Residue replacements in a nanobody designed against Shufflon protein B

The target is Shufflon protein B from Streptomyces, or possibly one domain of it: MRVVESSEVTIPPAAGGYPGRAVAVAECPAGETRTGGGAVVTAGNSYADRYHLTASAPISGERWWAFATNSDPSNAGTLKAYAICAKVVKNPTLTTP

The starting binder is a nanobody of 121 residues: QVQLQESGGGVVGPGGSLRLACAFSGRTSSVFYVAWFRQTPGEERDFVAAIDLVGGSTSYGDFVEGRFTITRDNAKNTVNLQMNFLKPEDTADYYCAAESLDGPPGEFEYWGQGTQVTVSS

Folding the sequences together gives this model.
């Protein structure tokens, strides 16, 4: 198994009366199956409660997606998504060490 | 590849209520975030409300002051905006917009044509 990271995505400041928003997507390489995933939101200042991960879920194409919002009026945060990827094993017999 | 259609606009007296609906069709499974905006002539577009279709979290513009409620109806592919205690200042064209996983991140790629709300004194 391995962990594949998305690019780091900026979650911009809130503006125009609505929150900053960002989407990140991590995708498993060809030939691997997504078995799980996750996400990290990193605050741009000490007010971490202004930065929210609002979605982290599987999507088609062996991917994991994440969605975050930012209510801070001045500082951006960042978002990354992770996909946990595994090769399909067709022979269930244990491999010799 | 997502089409949005607003409905439910009209004329109402102050203190009245309206319920707007945003119906989406096409590749609806990729839509994850829906928002309502409003615009009066000569002014910038104002954020009204938004809903995350995955987690169900909601956001509201400051001027809403608890008077509006955004909800979703998964079976009908619709998002509704219940507007109560309407004021003349709420008179505007109301647009729904959607963000999808097939579009640019952080952008509302799909917009409806708008529905007019008029609050007459």
């Amino acid at each position: 198994m391995r962990v594949v990271e998305s690019s780091e995505v900026t979650i911009p400041p809130a503006a125009g009366g609505y929150p900053g928003r960002a989407v990140a997507v991590a995708e498993c390489p060809a030939g691997e199956t997504r078995t799980g995933g996750g996400a990290v939101v990193t605050a741009g200042n000490s007010y971490a409660d202004r930065y929210h991960l609002t979605a982290s879920a599987p999507i088609s194409g062996e991917r994991w997606w994440a969605f975050a919002t930012n209510s801070d009026p001045s500082n951006a945060g960042t978002l990354k998504a992770y996909a946990i990827c595994a090769k399909v094993v067709k022979n269930p017999t244990l491999t010799t060490p | 590849q997502v089409q949005l259609q607003e409905s439910g606009g009209g004329v109402v007296g102050p203190g009245g209520s309206l319920r707007l609906a945003c119906a989406f069709s096409g590749r609806t499974s990729s839509v994850f975030y829906v928002a309502w905006f409003r615009q009066t002539p000569g002014e910038e577009r104002d954020f009204v409300a938004a809903i995350d279709l995955v987690g169900g979290s909601t956001s509201y513009g400051d001027f809403v002051e608890g008077r509006f409620t955004i909800t979703r109806d998964n079976a009908k592919n619709t998002v509704n905006l219940q507007m109560n205690f309407l004021k003349p200042e709420d008179t505007a064209d109301y647009y729904c917009a959607a963000e999808s996983l097939d579009g640019p991140p952080g952008e509302f790629e799909y917009w409806g044509q708008g529905t007019q709300v008029t609050v007459s004194s």

The site is formed by the target's strand residues Arg21, Val23, Val25, His52, Thr54, Ala55, Ile59, Trp65, Phe67 and Thr69, and by a loop running from Gly16 to Pro19. Numbering is sequential along each chain and follows no antibody scheme. All structures and binding changes are computed predictions, not measurements. Each mutant is compared with the parent sequence, the best design up to that point, and replacements always refer to the binder.

The first mutant is Asp52Asn + Ser59Val, both in CDR2. Asp52 hydrogen bonds to the target's Thr54 and lies against its Phe67, while Ser59 only grazes the target's Pro19. Given this pair, the binder is predicted to bind worse, and the parent sequence is kept. The mutant cannot be placed reliably on the target, so its contacts are unknown. Asparagine keeps the size of aspartate but generally accepts hydrogen bonds less strongly, which may matter here, although the valine could also be responsible.

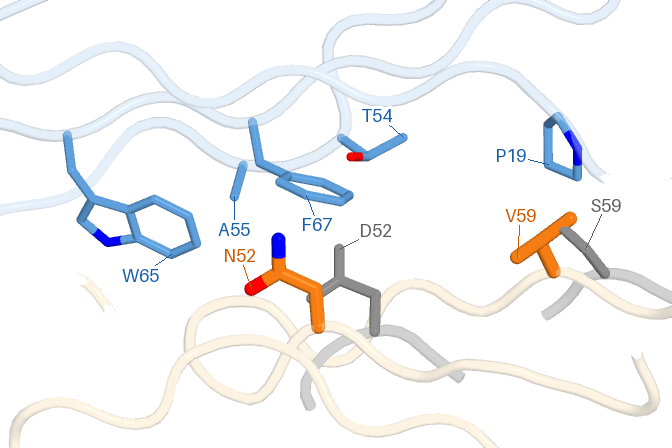
Asp52Asn + Ser59Val near the target's Pro19, Thr54 and Phe67, with old side chains in gray, new ones in orange and target residues in blue. Here and below, any dashes link polar atoms that lie close in one sampled model; the discussion ignores those that don't recur across predictions.

Val54Ser + Ser57Glu + Leu101Asp alters CDR2 and CDR3. Val54 rests on the target's Ala55 and Trp65, Leu101 on its Ile59 and Trp65, and Ser57 brushes its Thr54. With these introduced, predicted affinity falls. No dependable model of the complex emerges. Two nonpolar neighbors of the target's tryptophan become polar at once, a plausible cause that cannot be separated from the added glutamate.

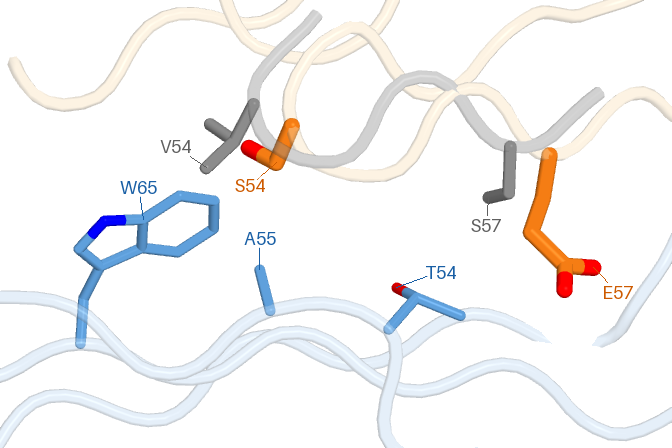
Val54Ser and Ser57Glu beside the target's Thr54, Ala55 and Trp65.

Asp52Ile + Gly55Leu + Glu99Tyr replaces the hydrogen bond partner of the target's Thr54, a CDR2 glycine that skims the same threonine, and the CDR3 glutamate that forms a salt bridge with the target's Arg21. The prediction is for worse binding, and the placement of the mutant is uncertain. Isoleucine has no side-chain group for hydrogen bonding and tyrosine no charge for a salt bridge, so two polar anchors are probably lost together.

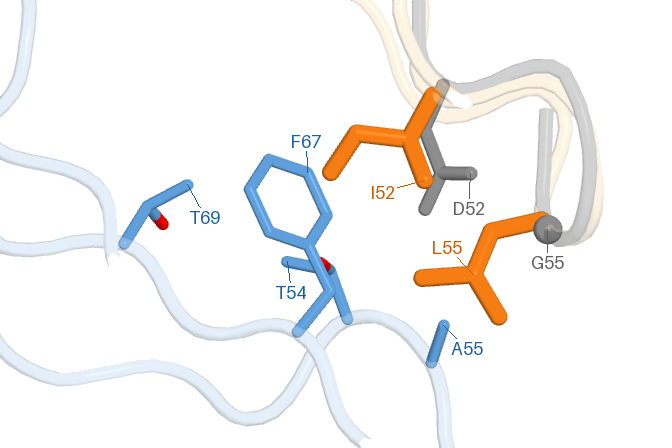
Asp52Ile and Gly55Leu, laid onto the earlier design's pose, near the target's Thr54, Ala55 and Phe67.

In the next mutant, Tyr33Arg + Gly55Asn + Gly106Thr, the original Tyr33 of CDR1 lies against the target's Arg21 and Phe67. Gly55 is at the margin of the interface, and the backbone of Gly106 in CDR3 hydrogen bonds to that same Arg21. The model flags a possible large loss of affinity and finds no convincing binding position. Arginine at position 33 would bring a positive charge next to the target's own, though the two glycine replacements may contribute by restricting the loops.

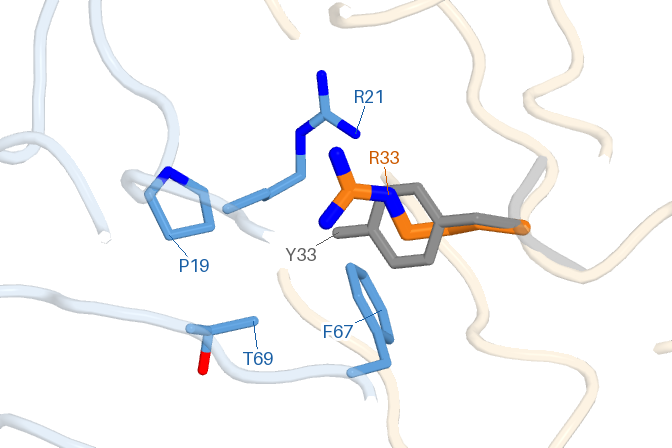
Tyr33Arg, laid onto the earlier design's pose, with the target's Pro19, Arg21 and Phe67.

Phe32Tyr + Tyr33Phe + Leu101Asp swaps the two aromatic residues of CDR1 and changes CDR3. Phe32 sits on the target's Val23, Trp65 and Phe67, Tyr33 on its Arg21 and Phe67, and Leu101 on its Ile59 and Trp65. With these engineered in, the target is expected to find the binder a looser partner. The bound arrangement is again unresolved. Leu101Asp, shared with the second mutant, is a reasonable suspect because it puts a charge against nonpolar surface, but it is never tested alone.

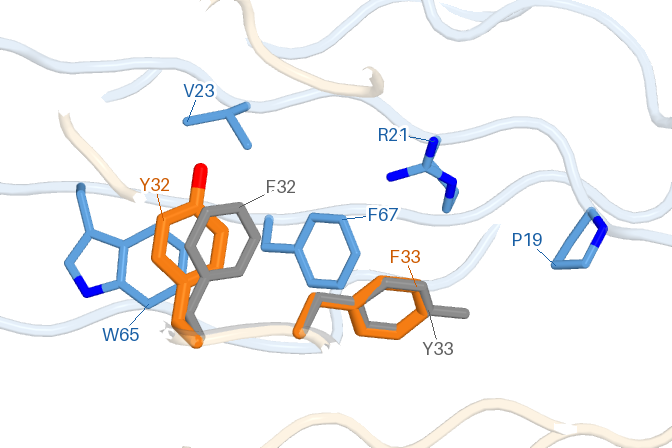
Phe32Tyr and Tyr33Phe, laid onto the earlier design's pose, among the target's Arg21, Val23, Trp65 and Phe67.

Phe32Tyr + Ser57Leu involves the same ring over the target's Val23, Trp65 and Phe67, and the serine that brushes its Thr54. Given these replacements, the binder is predicted to bind better, and this mutant becomes the parent sequence. Tyr32 keeps all the partners of the phenylalanine, while Leu57 reaches the target's His52. The longer nonpolar side chain offers the more visible explanation, but a contribution from the tyrosine hydroxyl is not excluded.

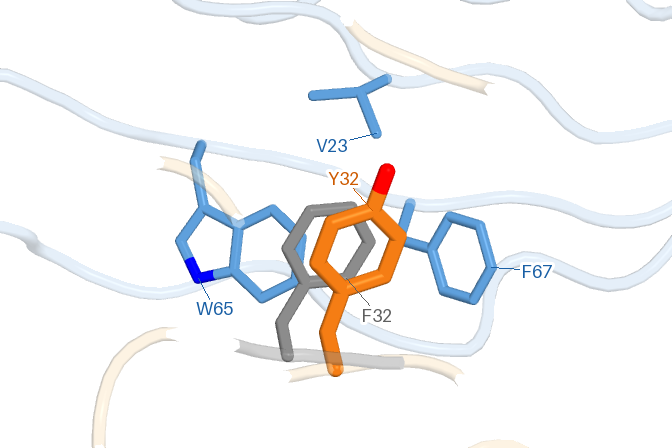
Phe32Tyr against the target's Val23, Trp65 and Phe67.

Gly55Glu is a single replacement of the glycine that skims the target's Thr54. With it introduced, computed affinity drops, and it is not retained. Glu55 makes fuller contact with the threonine, but the hydrogen bond from the binder's Asp52 to that residue disappears. A second carboxylate nearby may disturb the aspartate, or the loop may need the flexibility of glycine. In either case, the added contact does not appear to repay what is lost.

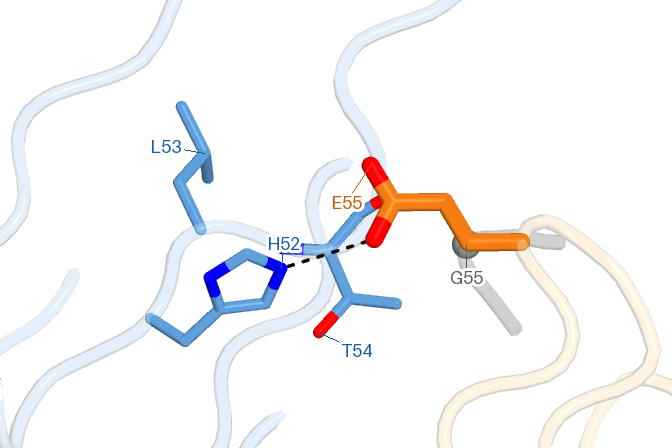
Gly55Glu next to the target's His52, Leu53 and Thr54.

Tyr32Phe + Val54Tyr + Leu57Ser returns positions 32 and 57 to their starting residues and enlarges position 54. In the parent sequence, Tyr32 covers the target's Val23, Trp65 and Phe67, Val54 meets its Ala55 and Trp65, and Leu57 meets its His52. The call is for much worse predicted binding. Phe32 keeps the same partners, Ser57 falls back to a faint touch on the target's Thr54, and Tyr54 has no stable contact. Undoing the earlier gain presumably explains part of the loss, and the ring at position 54 may be too large for the space that valine fills.

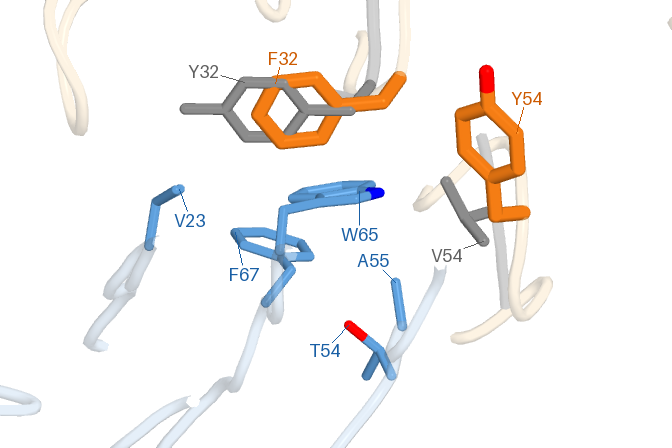
Tyr32Phe and Val54Tyr with the target's Val23, Ala55, Trp65 and Phe67.

Phe108Asp replaces a CDR3 ring that, in the parent sequence, lies against the target's Tyr18 and Arg21. The model flags a possible affinity gain, and the replacement is carried forward. Asp108 has no lasting contact with the target. Elsewhere, the binder's Ala35 gains contact with the target's Tyr18, while its Phe47 loses the target's Pro19, its Pro105 loses Val23, and its Gly106 loses the hydrogen bond to Arg21. These contacts do not readily explain the gain, though removing the ring may let the target's loop settle differently.

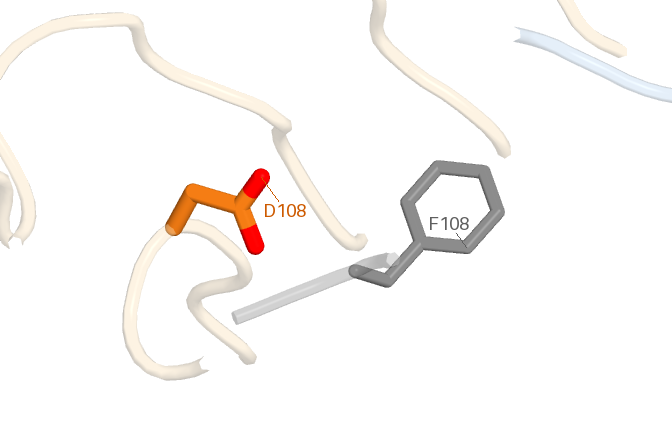
Phe108Asp, with the old binder laid onto the new pose and no target residue close enough to be drawn.

Tyr32Ala + Gly55Trp changes the tyrosine on the target's Val23, Trp65 and Phe67, and the glycine at the edge of its Thr54. The target is predicted to find this mutant a far looser partner, and no trustworthy complex is obtained. Alanine would leave the nonpolar patch largely uncovered, while tryptophan adds great bulk where there was no side chain. Either could account for the result.

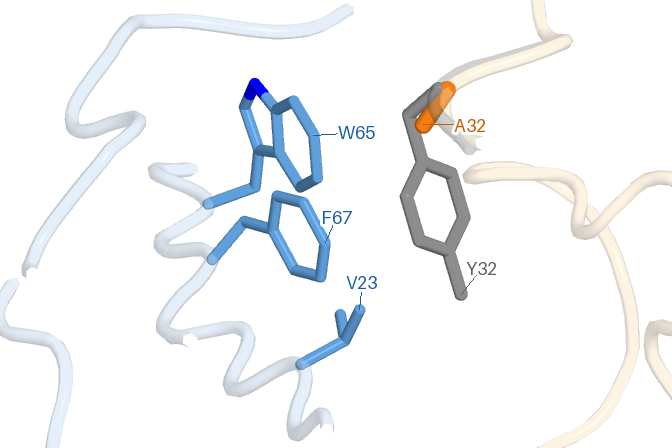
Tyr32Ala, laid onto the earlier design's pose, facing the target's Val23, Trp65 and Phe67.

Tyr32Asp + Ala50Val + Val54Pro changes that tyrosine again, along with a CDR2 alanine that lightly touches the target's Tyr18 and the valine on its Ala55 and Trp65. Given all three, the binder is expected to bind much worse. The model cannot settle on a docked position. Aspartate is a poor match for a nonpolar patch, and proline may distort CDR2, but the individual effects are not resolved.

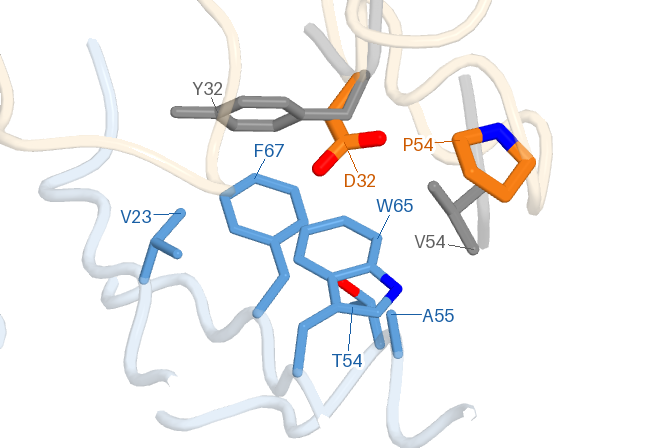
Tyr32Asp and Val54Pro, laid onto the earlier design's pose, near the target's Val23, Ala55, Trp65 and Phe67.

Pro105Leu + Gly106Asp + Asp108Pro alters three CDR3 residues, none of which holds a consistent target contact in the parent sequence. With these introduced, predicted affinity rises, and all three enter the parent sequence. Leu105 now rests on the target's Val25, while Asp106 and Pro108 still make no regular contact. The pairing of leucine with valine extends the nonpolar interface and is a likely contributor, although the other two replacements may help by shaping the loop.

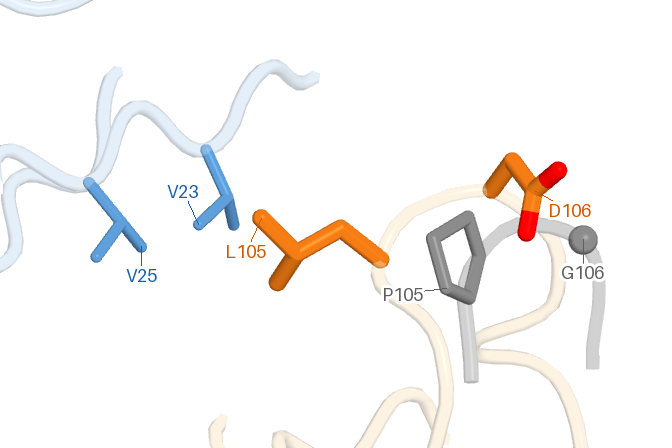
Pro105Leu and Gly106Asp near the target's Val23 and Val25.

Val54Ile adds one carbon to the side chain that meets the target's Ala55 and Trp65. The prediction is for essentially no difference in binding, so the parent sequence keeps valine. Ile54 touches the same two residues. Both side chains are branched and nonpolar, and the extra carbon apparently finds nothing further to cover.

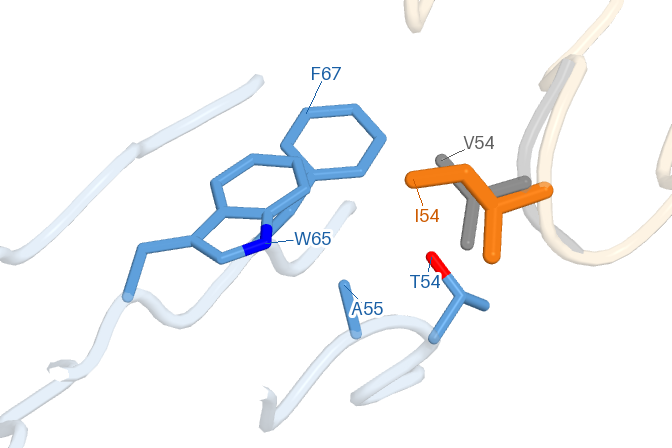
Val54Ile beside the target's Ala55 and Trp65.

Asp52Tyr replaces the aspartate that hydrogen bonds to the target's Thr54 and lies against both that residue and Phe67. The model flags a possible large affinity loss and gives no reliable binding geometry. As a single replacement, this shows directly that the prediction is sensitive to position 52. Together with the asparagine and isoleucine mutants, it suggests a need for a short, charged hydrogen bond acceptor, and the tyrosine ring may also crowd the site.

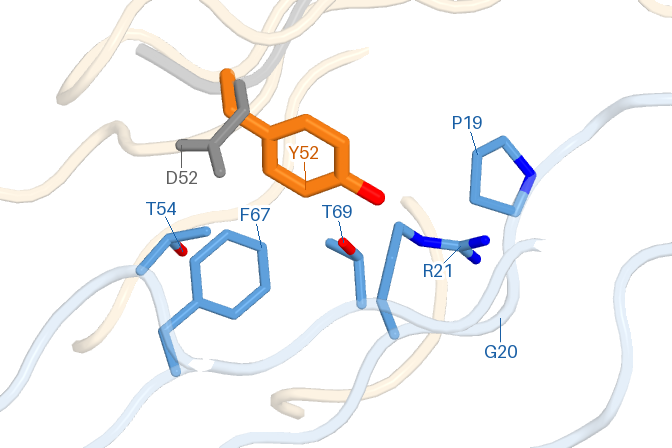
Asp52Tyr, laid onto the earlier design's pose, among the target's Arg21, Thr54, Phe67 and Thr69.

Tyr32Arg + Leu105Val affects the ring on the target's Val23, Trp65 and Phe67, and the leucine on its Val25. The target is expected to find this binder a much looser partner. Where the mutant would sit is unclear. Arginine is long but lacks the broad nonpolar face of tyrosine, and the shorter valine may fail to reach its neighbor on the target.

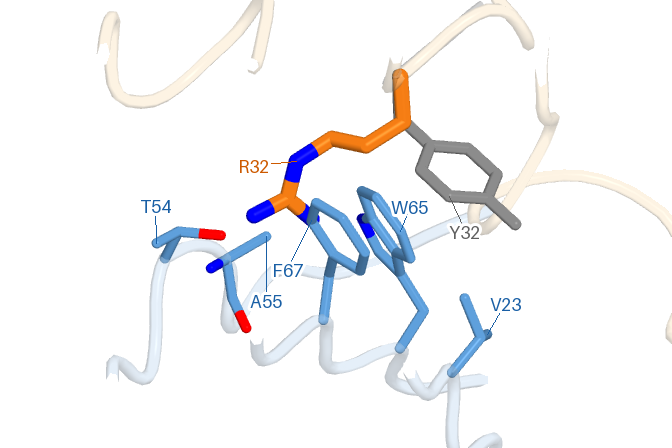
Tyr32Arg, laid onto the earlier design's pose, near the target's Val23, Trp65 and Phe67.

Tyr32Asn changes only the residue covering the target's Val23, Trp65 and Phe67. Given this replacement, the binder is predicted to bind far worse, and the model offers no credible complex. The loss belongs to position 32 alone, and it agrees with the mutants carrying alanine, aspartate or arginine there. Only phenylalanine and tyrosine are seen to hold these contacts, which points to the aromatic ring as the requirement.

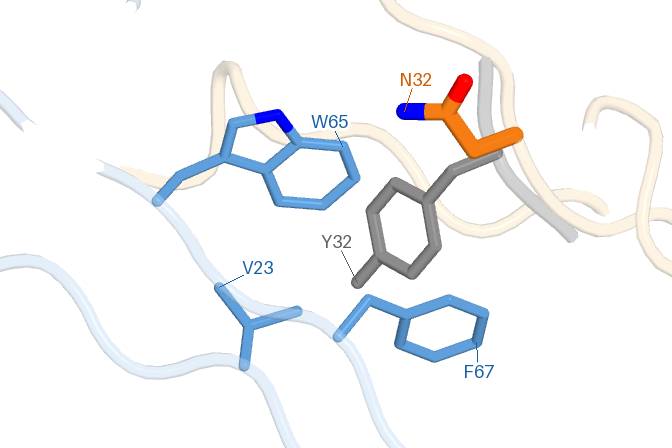
Tyr32Asn, laid onto the earlier design's pose, opposite the target's Val23, Trp65 and Phe67.

Tyr33Lys replaces the neighboring ring, which lies against the target's Arg21 and Phe67. With it introduced, computed affinity falls sharply, and the binder has no well-defined place on the target. Lysine, like the earlier arginine, probably gives up the ring contacts while bringing like charges together. The mutant containing Tyr33Phe is also predicted to bind worse, but its other replacements leave open whether the hydroxyl matters.

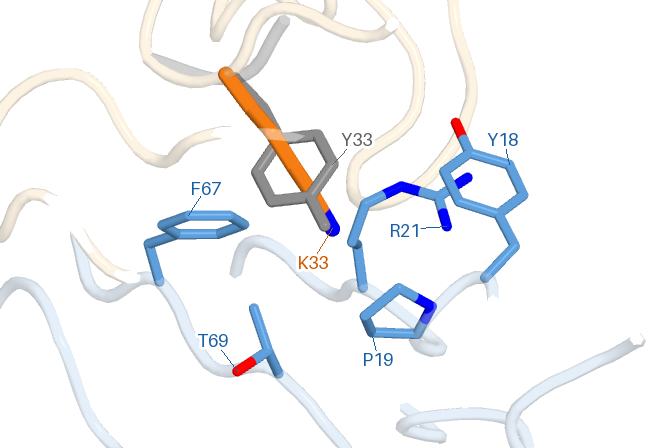
Tyr33Lys, laid onto the earlier design's pose, near the target's Pro19, Arg21 and Phe67.

The best design overall is the starting nanobody with Phe32Tyr + Ser57Leu + Pro105Leu + Gly106Asp + Phe108Pro: QVQLQESGGGVVGPGGSLRLACAFSGRTSSVYYVAWFRQTPGEERDFVAAIDLVGGLTSYGDFVEGRFTITRDNAKNTVNLQMNFLKPEDTADYYCAAESLDGPLDEPEYWGQGTQVTVSS

It is predicted to bind far better than the starting binder, and its interface is modelled with confidence.

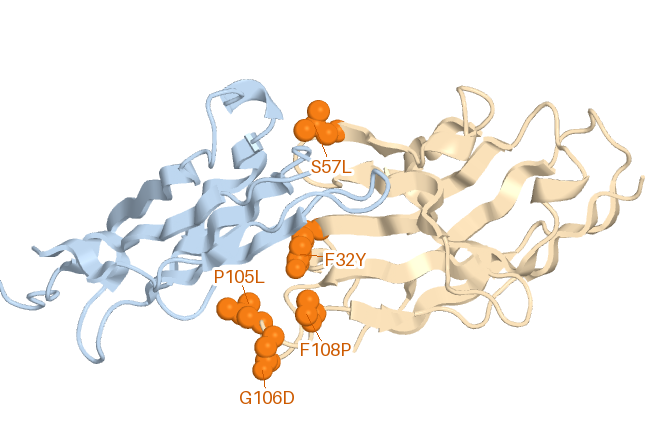
The whole final complex, with the target in pale blue, the binder in pale orange and side chains that differ from the start as orange spheres.

Against this target, the predictions favor an aromatic ring at binder position 32 over the target's Val23, Trp65 and Phe67, and tyrosine at 33 against its Arg21 and Phe67. They favor aspartate at 52 for the hydrogen bond to the target's Thr54, and valine or isoleucine at 54 beside its Ala55 and Trp65. On evidence from combined replacements only, they also favor Glu99 paired with the target's Arg21, and leucines at 57, 101 and 105 on its His52, Trp65 and Val25 respectively. The binder's Ala35, Phe37, Phe47 and Ser59 complete the modelled interface along the target's loop from Gly17 to Pro19, and position 108 is predicted to do better without its phenylalanine. The changes to avoid are loss of the ring at 32, positive charge at 33, loss of the aspartate at 52 and, less certainly, an aromatic ring at 54, a charge at 101 or any side chain at 55.